Fitting a minibinder to a flavodoxin-like protein

The starting design is a 63-residue minibinder that lays a helix and a strand against its target, a flavodoxin-like fold domain-containing protein from an unclassified Rhodopirellula. Every structure and binding outcome here comes from computation, not experiment.

Target sequence: MISSNRRPNEVKSYSTLAGIPFYNFGMPSGFKAYVDQIVRVGRTFDFHPDDPDSAYTPLVRGKRLIAVISRGDGGYGPGGRNEPLNHLDPHLRTVFSFIGVEQVEIVAAENDEHGGTALADSLDSARRRLLRLAGGRSVCRSEHG

Starting binder: MSLDEALQLLLDLLINPRKVGRHKSDSSSSEKEFTAETPTDTFIIFKDDNGNFFFLAEIEDEE

Predicted structure:
Amino acid sequence: MISSNRRPNEVKSYSTLAGIPFYNFGMPSGFKAYVDQIVRVGRTFDFHPDDPDSAYTPLVRGKRLIAVISRGDGGYGPGGRNEPLNHLDPHLRTVFSFIGVEQVEIVAAENDEHGGTALADSLDSARRRLLRLAGGRSVCRSEHG
Amino acid sequence: MSLDEALQLLLDLLINPRKVGRHKSDSSSSEKEFTAETPTDTFIIFKDDNGNFFFLAEIEDEE
């Protein structure tokens, strides 16, 4: 190893994987308790009372969130019939963005209470989306489905 | 374990947590550990008093 300037990609990065069942339109109480433990001054953000224009500074770096969600019913994703009732996905994006997690990827398998082809189709779409997130390898030829 | 394998397993655990090696005889109890049978034990399973689960893992990205 002769080159001494091989550091452009030495910043380690991590994917946090969270499996979250969708309950009562929002975060399960246990997951909210976890969120409350990790959103901590001095650990995941700093507070600067003397700078009112930039009072909070995120501290988490080099991390993305991949949240895999199960939902009993469907239509909670972008453009879906139940999107206005989805208080989980926006809450996840807000909290993790606040602490510095700039990439929040949300993949849901819906229709678990319906079963049948509705569930099977949702699972198939979710698995394909997760493959794309994991590799970036272009295995999907039909990206619009 | 690769990130792909972890994500697929995570989805499986959410949809059917009993697939991961629980004994079947007491299928109504959800307070027991759901041990993921993975090449690495990277998942942490959280269970509340109501039997609700969520799962966490952290995996170093390649590159």

The binder's first helix rests leucines on target Leu17, Ile66, Val68, Leu123 and Leu130. Its second strand pairs, backbone to backbone, with target Ser15, Leu17 and Gly19. Each trial makes substitutions in the incumbent, the best design so far, and is compared with it. Residues belong to the binder unless assigned to the target.

Problem 1. Are Leu7Trp, Asp48Ser and Leu56Phe together harmful or helpful?

Solution. Very harmful, the prediction suggests, and no reliable placement emerges. In the incumbent, Leu7 nestles among target Leu17, Ile66, Leu130 and Ala134, Leu56 meets target Ala18 and Tyr34, and Asp48 has no consistent partner. The bulky rings may overcrowd these sites.

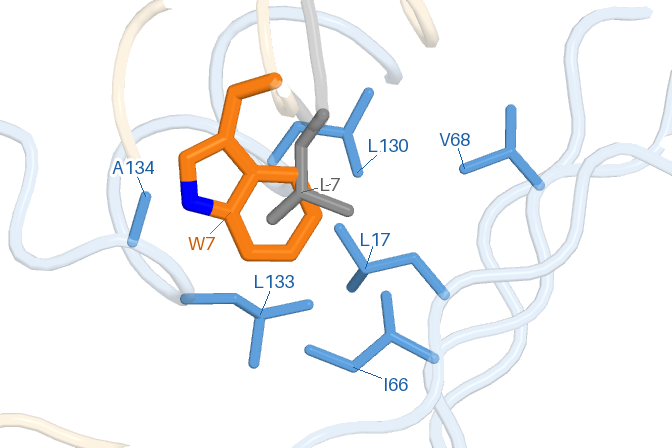
Leu7Trp near target Leu17, Ile66 and Leu130, with the old side chain gray, the new orange and target residues blue. Throughout, dashed lines are the polar contacts of just the one model drawn; the text counts only contacts that most of the models share.

Problem 2. Does Phe54His hurt or help binding?

Solution. It hurts predicted binding severely, leaving the binder's position uncertain. Phe54 lies against target Gly30, Phe31 and Tyr34, a patch that probably suits a nonpolar ring better than polar histidine.

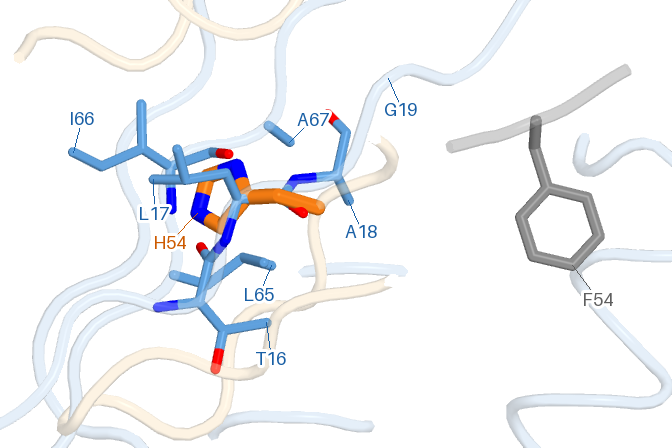
Phe54His, overlaid on the incumbent's pose, with target Leu17, Ala18 and Ile66.

Problem 3. Would Ile15Met, Phe53His and Glu60Leu count as affinity-maturing?

Solution. No, predicted affinity stays flat. Met15 keeps target Leu123 and adds target Ala109 and Asp112, while Leu60 gives up a salt bridge to target Lys12. Position 53 remains peripheral. Gains and losses may cancel, and the incumbent stays.

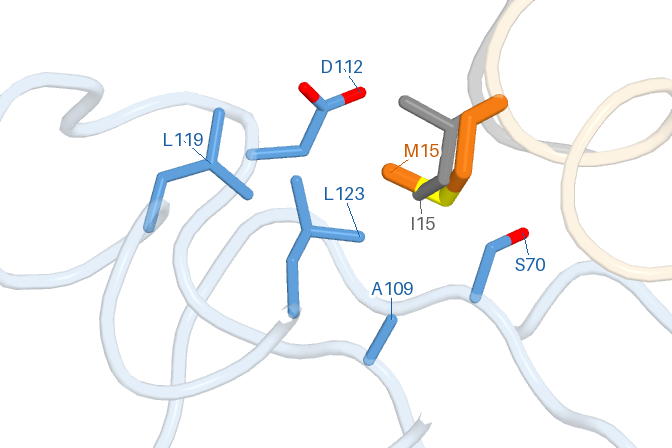
Ile15Met beside target Ala109, Asp112 and Leu123.

Problem 4. With Gln8Leu, Leu10Ile and Asp61Asn, does the binder hold on any differently?

Solution. Yes, it is predicted to hold better, and all three substitutions enter the incumbent. Asn61 retains hydrogen bonds to target Ser13 and Ser15 and adds one to the backbone of target Tyr14, perhaps because an amide can donate as well as accept. Leu8 touches target Arg127 without glutamine's hydrogen bonds, and Asp12 loses its salt bridge there. Ile10 keeps target Leu17 and Val68 but leaves target Gly19. No single substitution can take the credit.

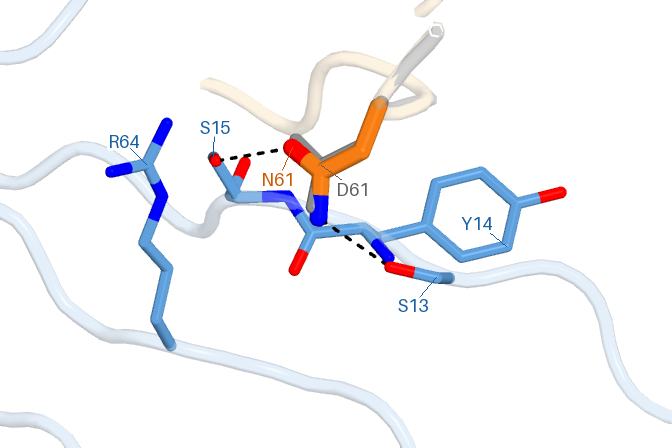
Asp61Asn beside target Ser13, Tyr14 and Ser15.

Problem 5. Is Phe53Glu harmful or helpful?

Solution. Harmful, by prediction. Either side chain only grazes target Pro21, so the contacts do not explain the loss.

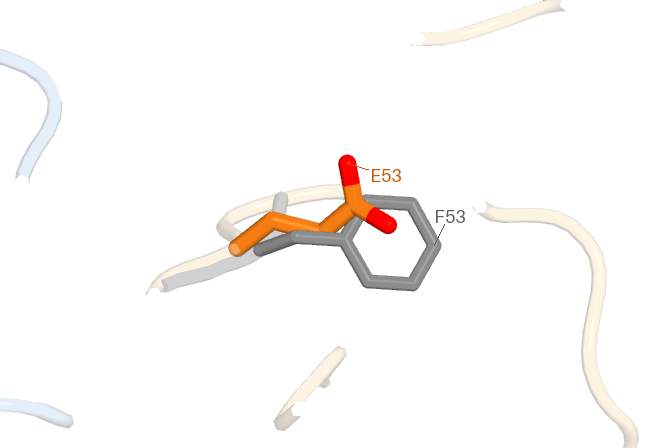
Phe53Glu, with no target residue near enough to draw.

Problem 6. Does Phe53Pro hurt or help?

Solution. It hurts modelled binding, although the faint contact with target Pro21 persists. Since glutamate also does poorly, while histidine is tolerated alongside other substitutions, an aromatic ring here may support the binder's own fold.

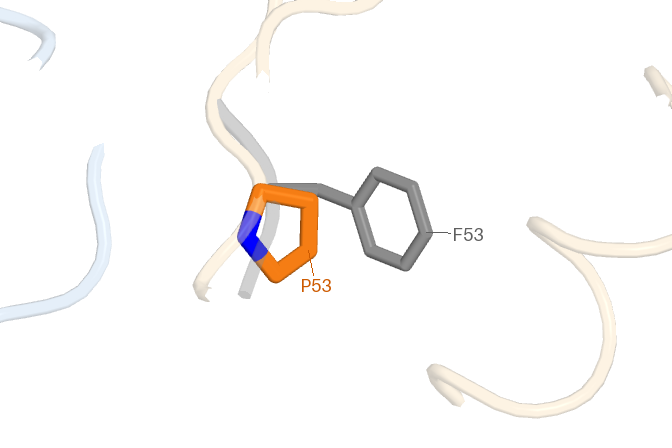
Phe53Pro, with no target residue within drawing range.

Problem 7. Would His23Lys, Phe53Pro and Ile59Val mature affinity?

Solution. No, computed affinity erodes sharply. Position 23 stays off the interface, and Val59 preserves the backbone bond to target Ser15 and contact with target Leu17. Asn61 loses a hydrogen bond to the backbone of target Ser15. Pro53, unfavorable alone, probably contributes.

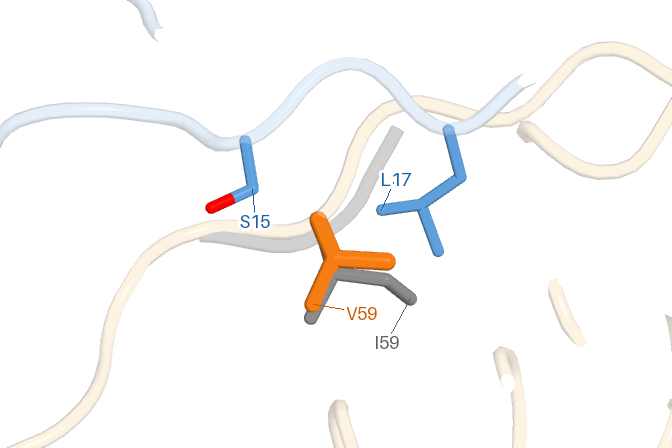
Ile59Val beside target Ser15 and Leu17.

Problem 8. Does Phe54His change the present incumbent's hold?

Solution. Yes, its predicted hold is far weaker. His54 touches target Pro28 in place of target Gly30, Phe31 and Tyr34, and Leu56 loses target Ala18. Histidine again seems a poor match for the aromatic patch.

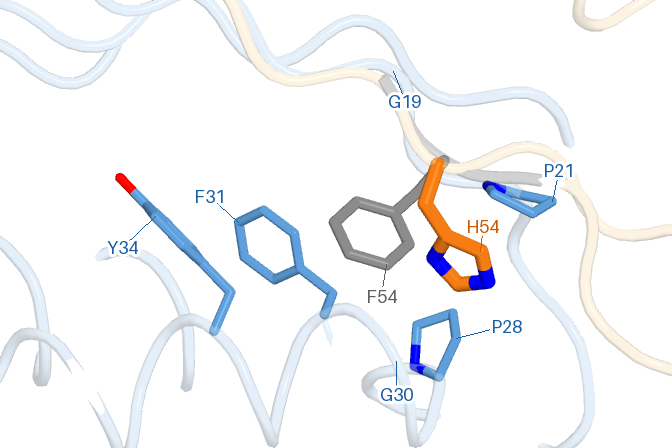
Phe54His among target Pro28, Gly30, Phe31 and Tyr34.

Problem 9. Are Leu7Ile, Ile10Gln and Ile59Ser harmful or helpful?

Solution. Very harmful in the prediction, which finds no dependable arrangement. All three original side chains touch target Leu17. Making two of them polar plausibly spoils its hydrophobic cover, though the new branching at position 7 could also matter.

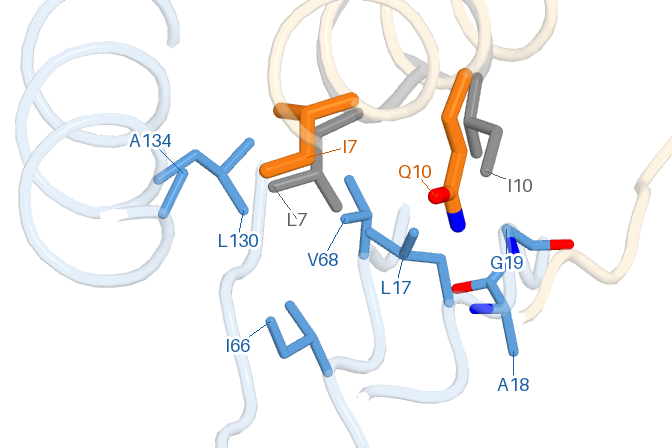
Leu7Ile and Ile10Gln near target Leu17, Ile66 and Val68.

Problem 10. Does Asn52Ile hurt or help?

Solution. It helps predicted binding and joins the incumbent. Asn52 hydrogen-bonds to target Tyr23. Ile52 surrenders that bond but still leans on the tyrosine and also reaches target Pro28. A nonpolar side chain against both rings appears to be worth more than the hydrogen bond.

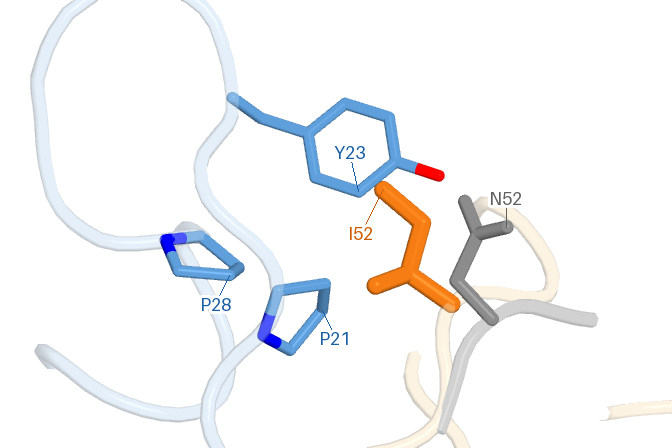
Asn52Ile beside target Pro21, Tyr23 and Pro28.

Problem 11. Would Asp4Gln be an affinity-maturing substitution?

Solution. No, expected affinity is about level, so it is not kept. Gln4 settles against target Leu131, which aspartate only brushes, but Leu8 loses target Arg127 and Leu131. This looks like an even trade.

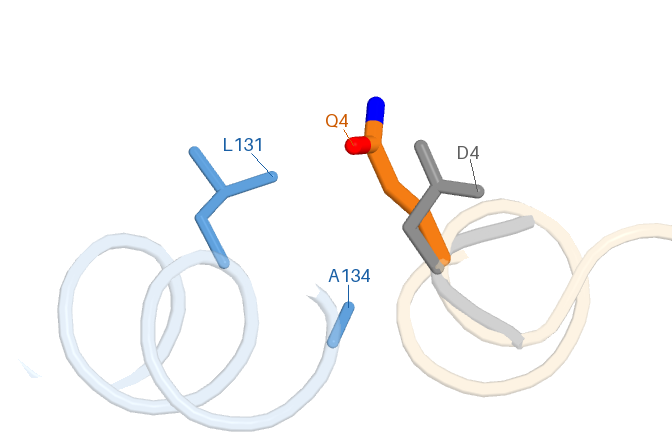
Asp4Gln beside target Leu131 and Ala134.

Problem 12. If we swap in Leu3Val, Asp4Gln and Ile15Gln, does the hold change?

Solution. Not really; the modelled hold is similar, and the incumbent stands. Val3 keeps target Leu17 and Ala134, Gln4 meets target Leu131 and Ala134, and Gln15 retains target Leu123 but drops target Asp112. Leu8 and Leu11 lose packing, perhaps offsetting the gains.

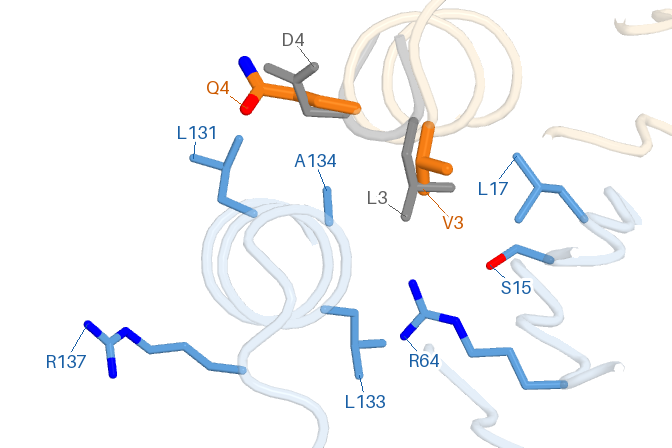
Leu3Val and Asp4Gln near target Leu17, Leu131 and Ala134.

Problem 13. Is Phe53Pro harmful or helpful with Ile52 present?

Solution. Very harmful, according to the prediction. The glancing contact with target Pro21 is unchanged and offers no explanation. Beyond removing the aromatic ring, proline lacks a backbone NH and may distort the binder's strand.

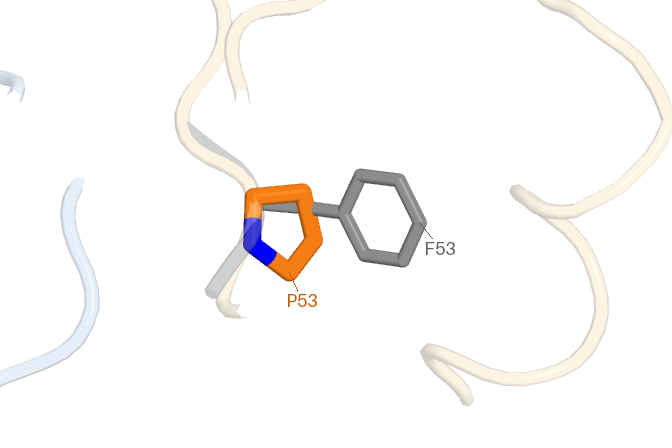
Phe53Pro, with no target residue close enough to show.

Problem 14. Do Ser30Pro, Phe54Tyr and Ala57Ile hurt or help?

Solution. They hurt computed binding greatly. Tyr54 leaves the aromatic patch and merely skims target Gly19. Ile57 loses alanine's backbone bond and packing with target Leu17, while position 30 makes no lasting contact either way. Added bulk may disrupt the strand pairing, but the effects cannot be separated.

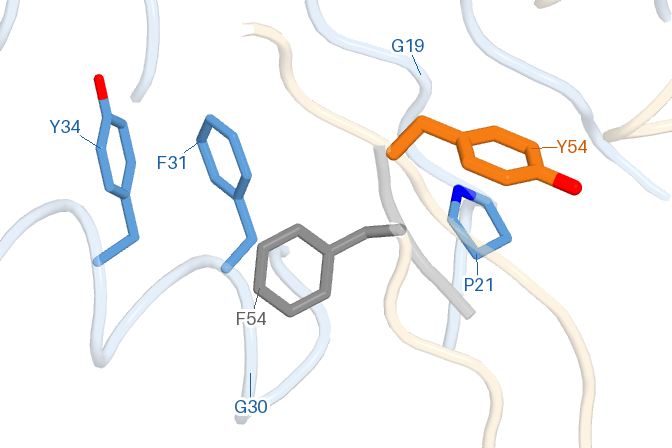
Phe54Tyr with target Gly19, Gly30, Phe31 and Tyr34.

Problem 15. Would Asp4Glu, Leu14Phe and Leu56Gln mature affinity?

Solution. No, predicted affinity falls steeply, with no trustworthy complex. Leu14 fits between target strand segments Gly19 to Pro21 and Val68 to Ser70, where phenylalanine may be too large. Gln56 would bring a polar group to target Ala18 and Tyr34. Asp4 has little contact to lose.

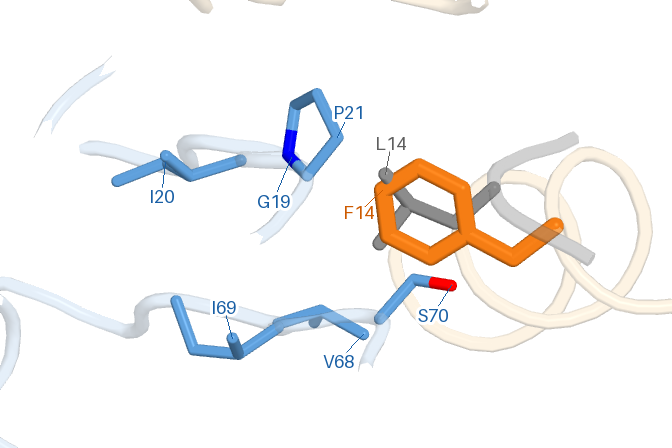
Leu14Phe among target Gly19, Pro21, Val68 and Ser70.

Problem 16. With Leu3Phe, Phe54Leu and Ala57Arg, does the binder hold on differently?

Solution. Yes, it is predicted to lose much of its hold and cannot be placed with confidence. Leu3 and Ala57 both adjoin target Leu17, where larger side chains may not fit, and Leu54 offers no ring to target Phe31 and Tyr34. Any of these could contribute.

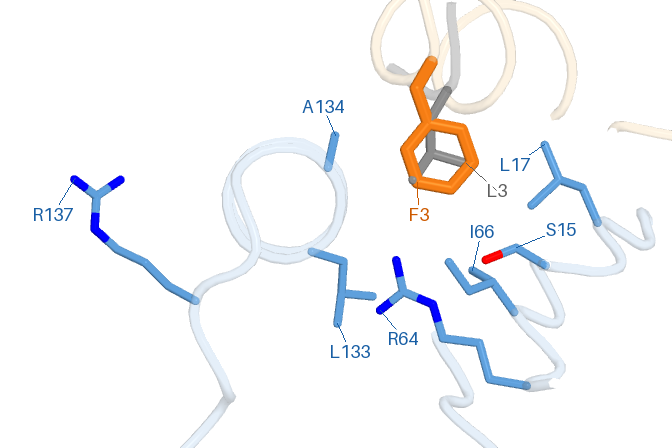
Leu3Phe near target Leu17, Ile66 and Ala134.

Problem 17. Is Ile52Leu harmful or helpful?

Solution. Strongly harmful, as modelled. Leu52 keeps target Tyr23 but misses target Pro28, as asparagine does. Leucine and isoleucine are similarly hydrophobic, so shape, or isoleucine's preference for strands, probably matters. The lost contact alone may not explain so large a drop.

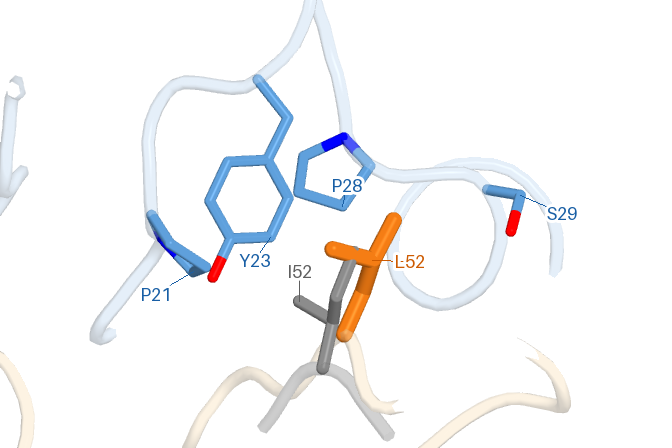
Ile52Leu beside target Tyr23 and Pro28.

Problem 18. Do Leu7Tyr, Ile10Asp and Asp48His hurt or help?

Solution. They badly hurt expected binding, and the docking is unresolved. Asp10 would put a charge against target Leu17 and Val68, which is likely costly, and Tyr7 may crowd the same hydrophobic surface. Asp48 touches target Gly30 in the incumbent, so its replacement might matter too.

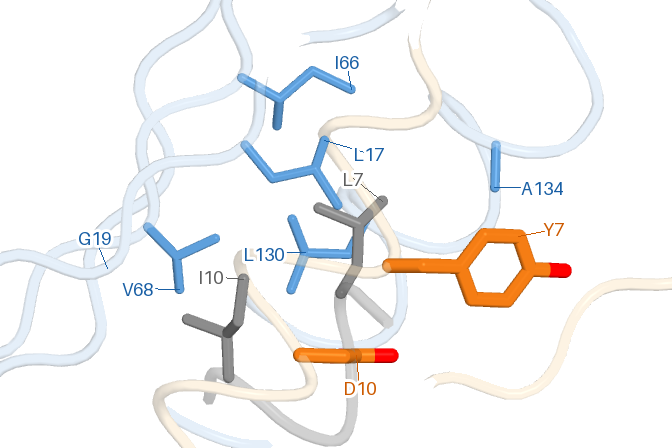
Leu7Tyr and Ile10Asp, overlaid on the incumbent's pose, near target Leu17, Ile66 and Val68.

Problem 19. Would Leu3Val alone mature affinity?

Solution. No, predicted affinity hardly moves, and Leu3 stays. Valine still reaches target Leu17 and Ala134, suggesting that a smaller aliphatic side chain suffices. Glu60 regains its salt bridge to target Lys12 without evident benefit.

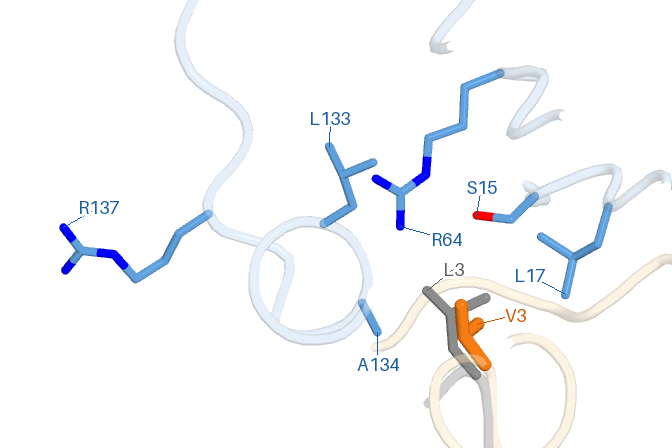
Leu3Val near target Leu17 and Ala134.

The best design comes from trial 10 and carries Gln8Leu, Leu10Ile, Asn52Ile and Asp61Asn. It is predicted to bind far better than the starting design, through a confidently modelled interface.

Final binder: MSLDEALLLILDLLINPRKVGRHKSDSSSSEKEFTAETPTDTFIIFKDDNGIFFFLAEIENEE

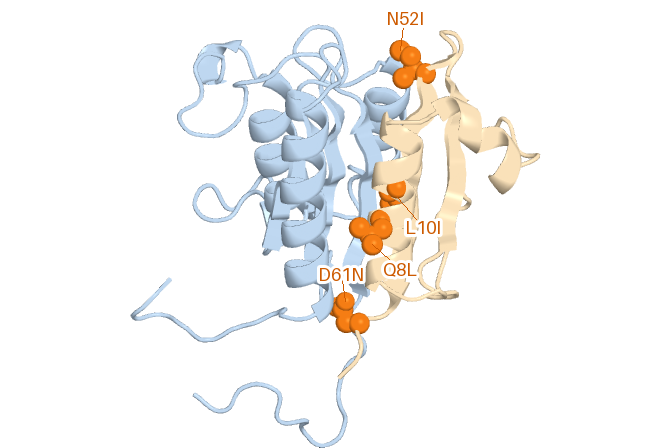
The final complex, with the target pale blue, the binder pale orange and side chains that differ from the start as orange spheres.

For this target, the predictions favor a binder strand paired along target Ser15 to Gly19, beside a helix presenting aliphatic side chains at positions 7, 10, 11 and 14. The clearest preferences are phenylalanine at 54, against target Gly30, Phe31 and Tyr34, and isoleucine at 52, against target Tyr23 and Pro28. An aromatic residue at 53 seems useful despite scant contact. Leu8, Ile10 and Asn61 are favored as a set, while positions 3, 4, 15 and 60 allow some variation.

The predictions argue against leucine at 52, glutamate or proline at 53, and histidine at 54. Less certainly, because these substitutions come in groups, they discourage large rings at 7, 14 and 56, bulk at 57, and polar side chains at 10, 56 and 59.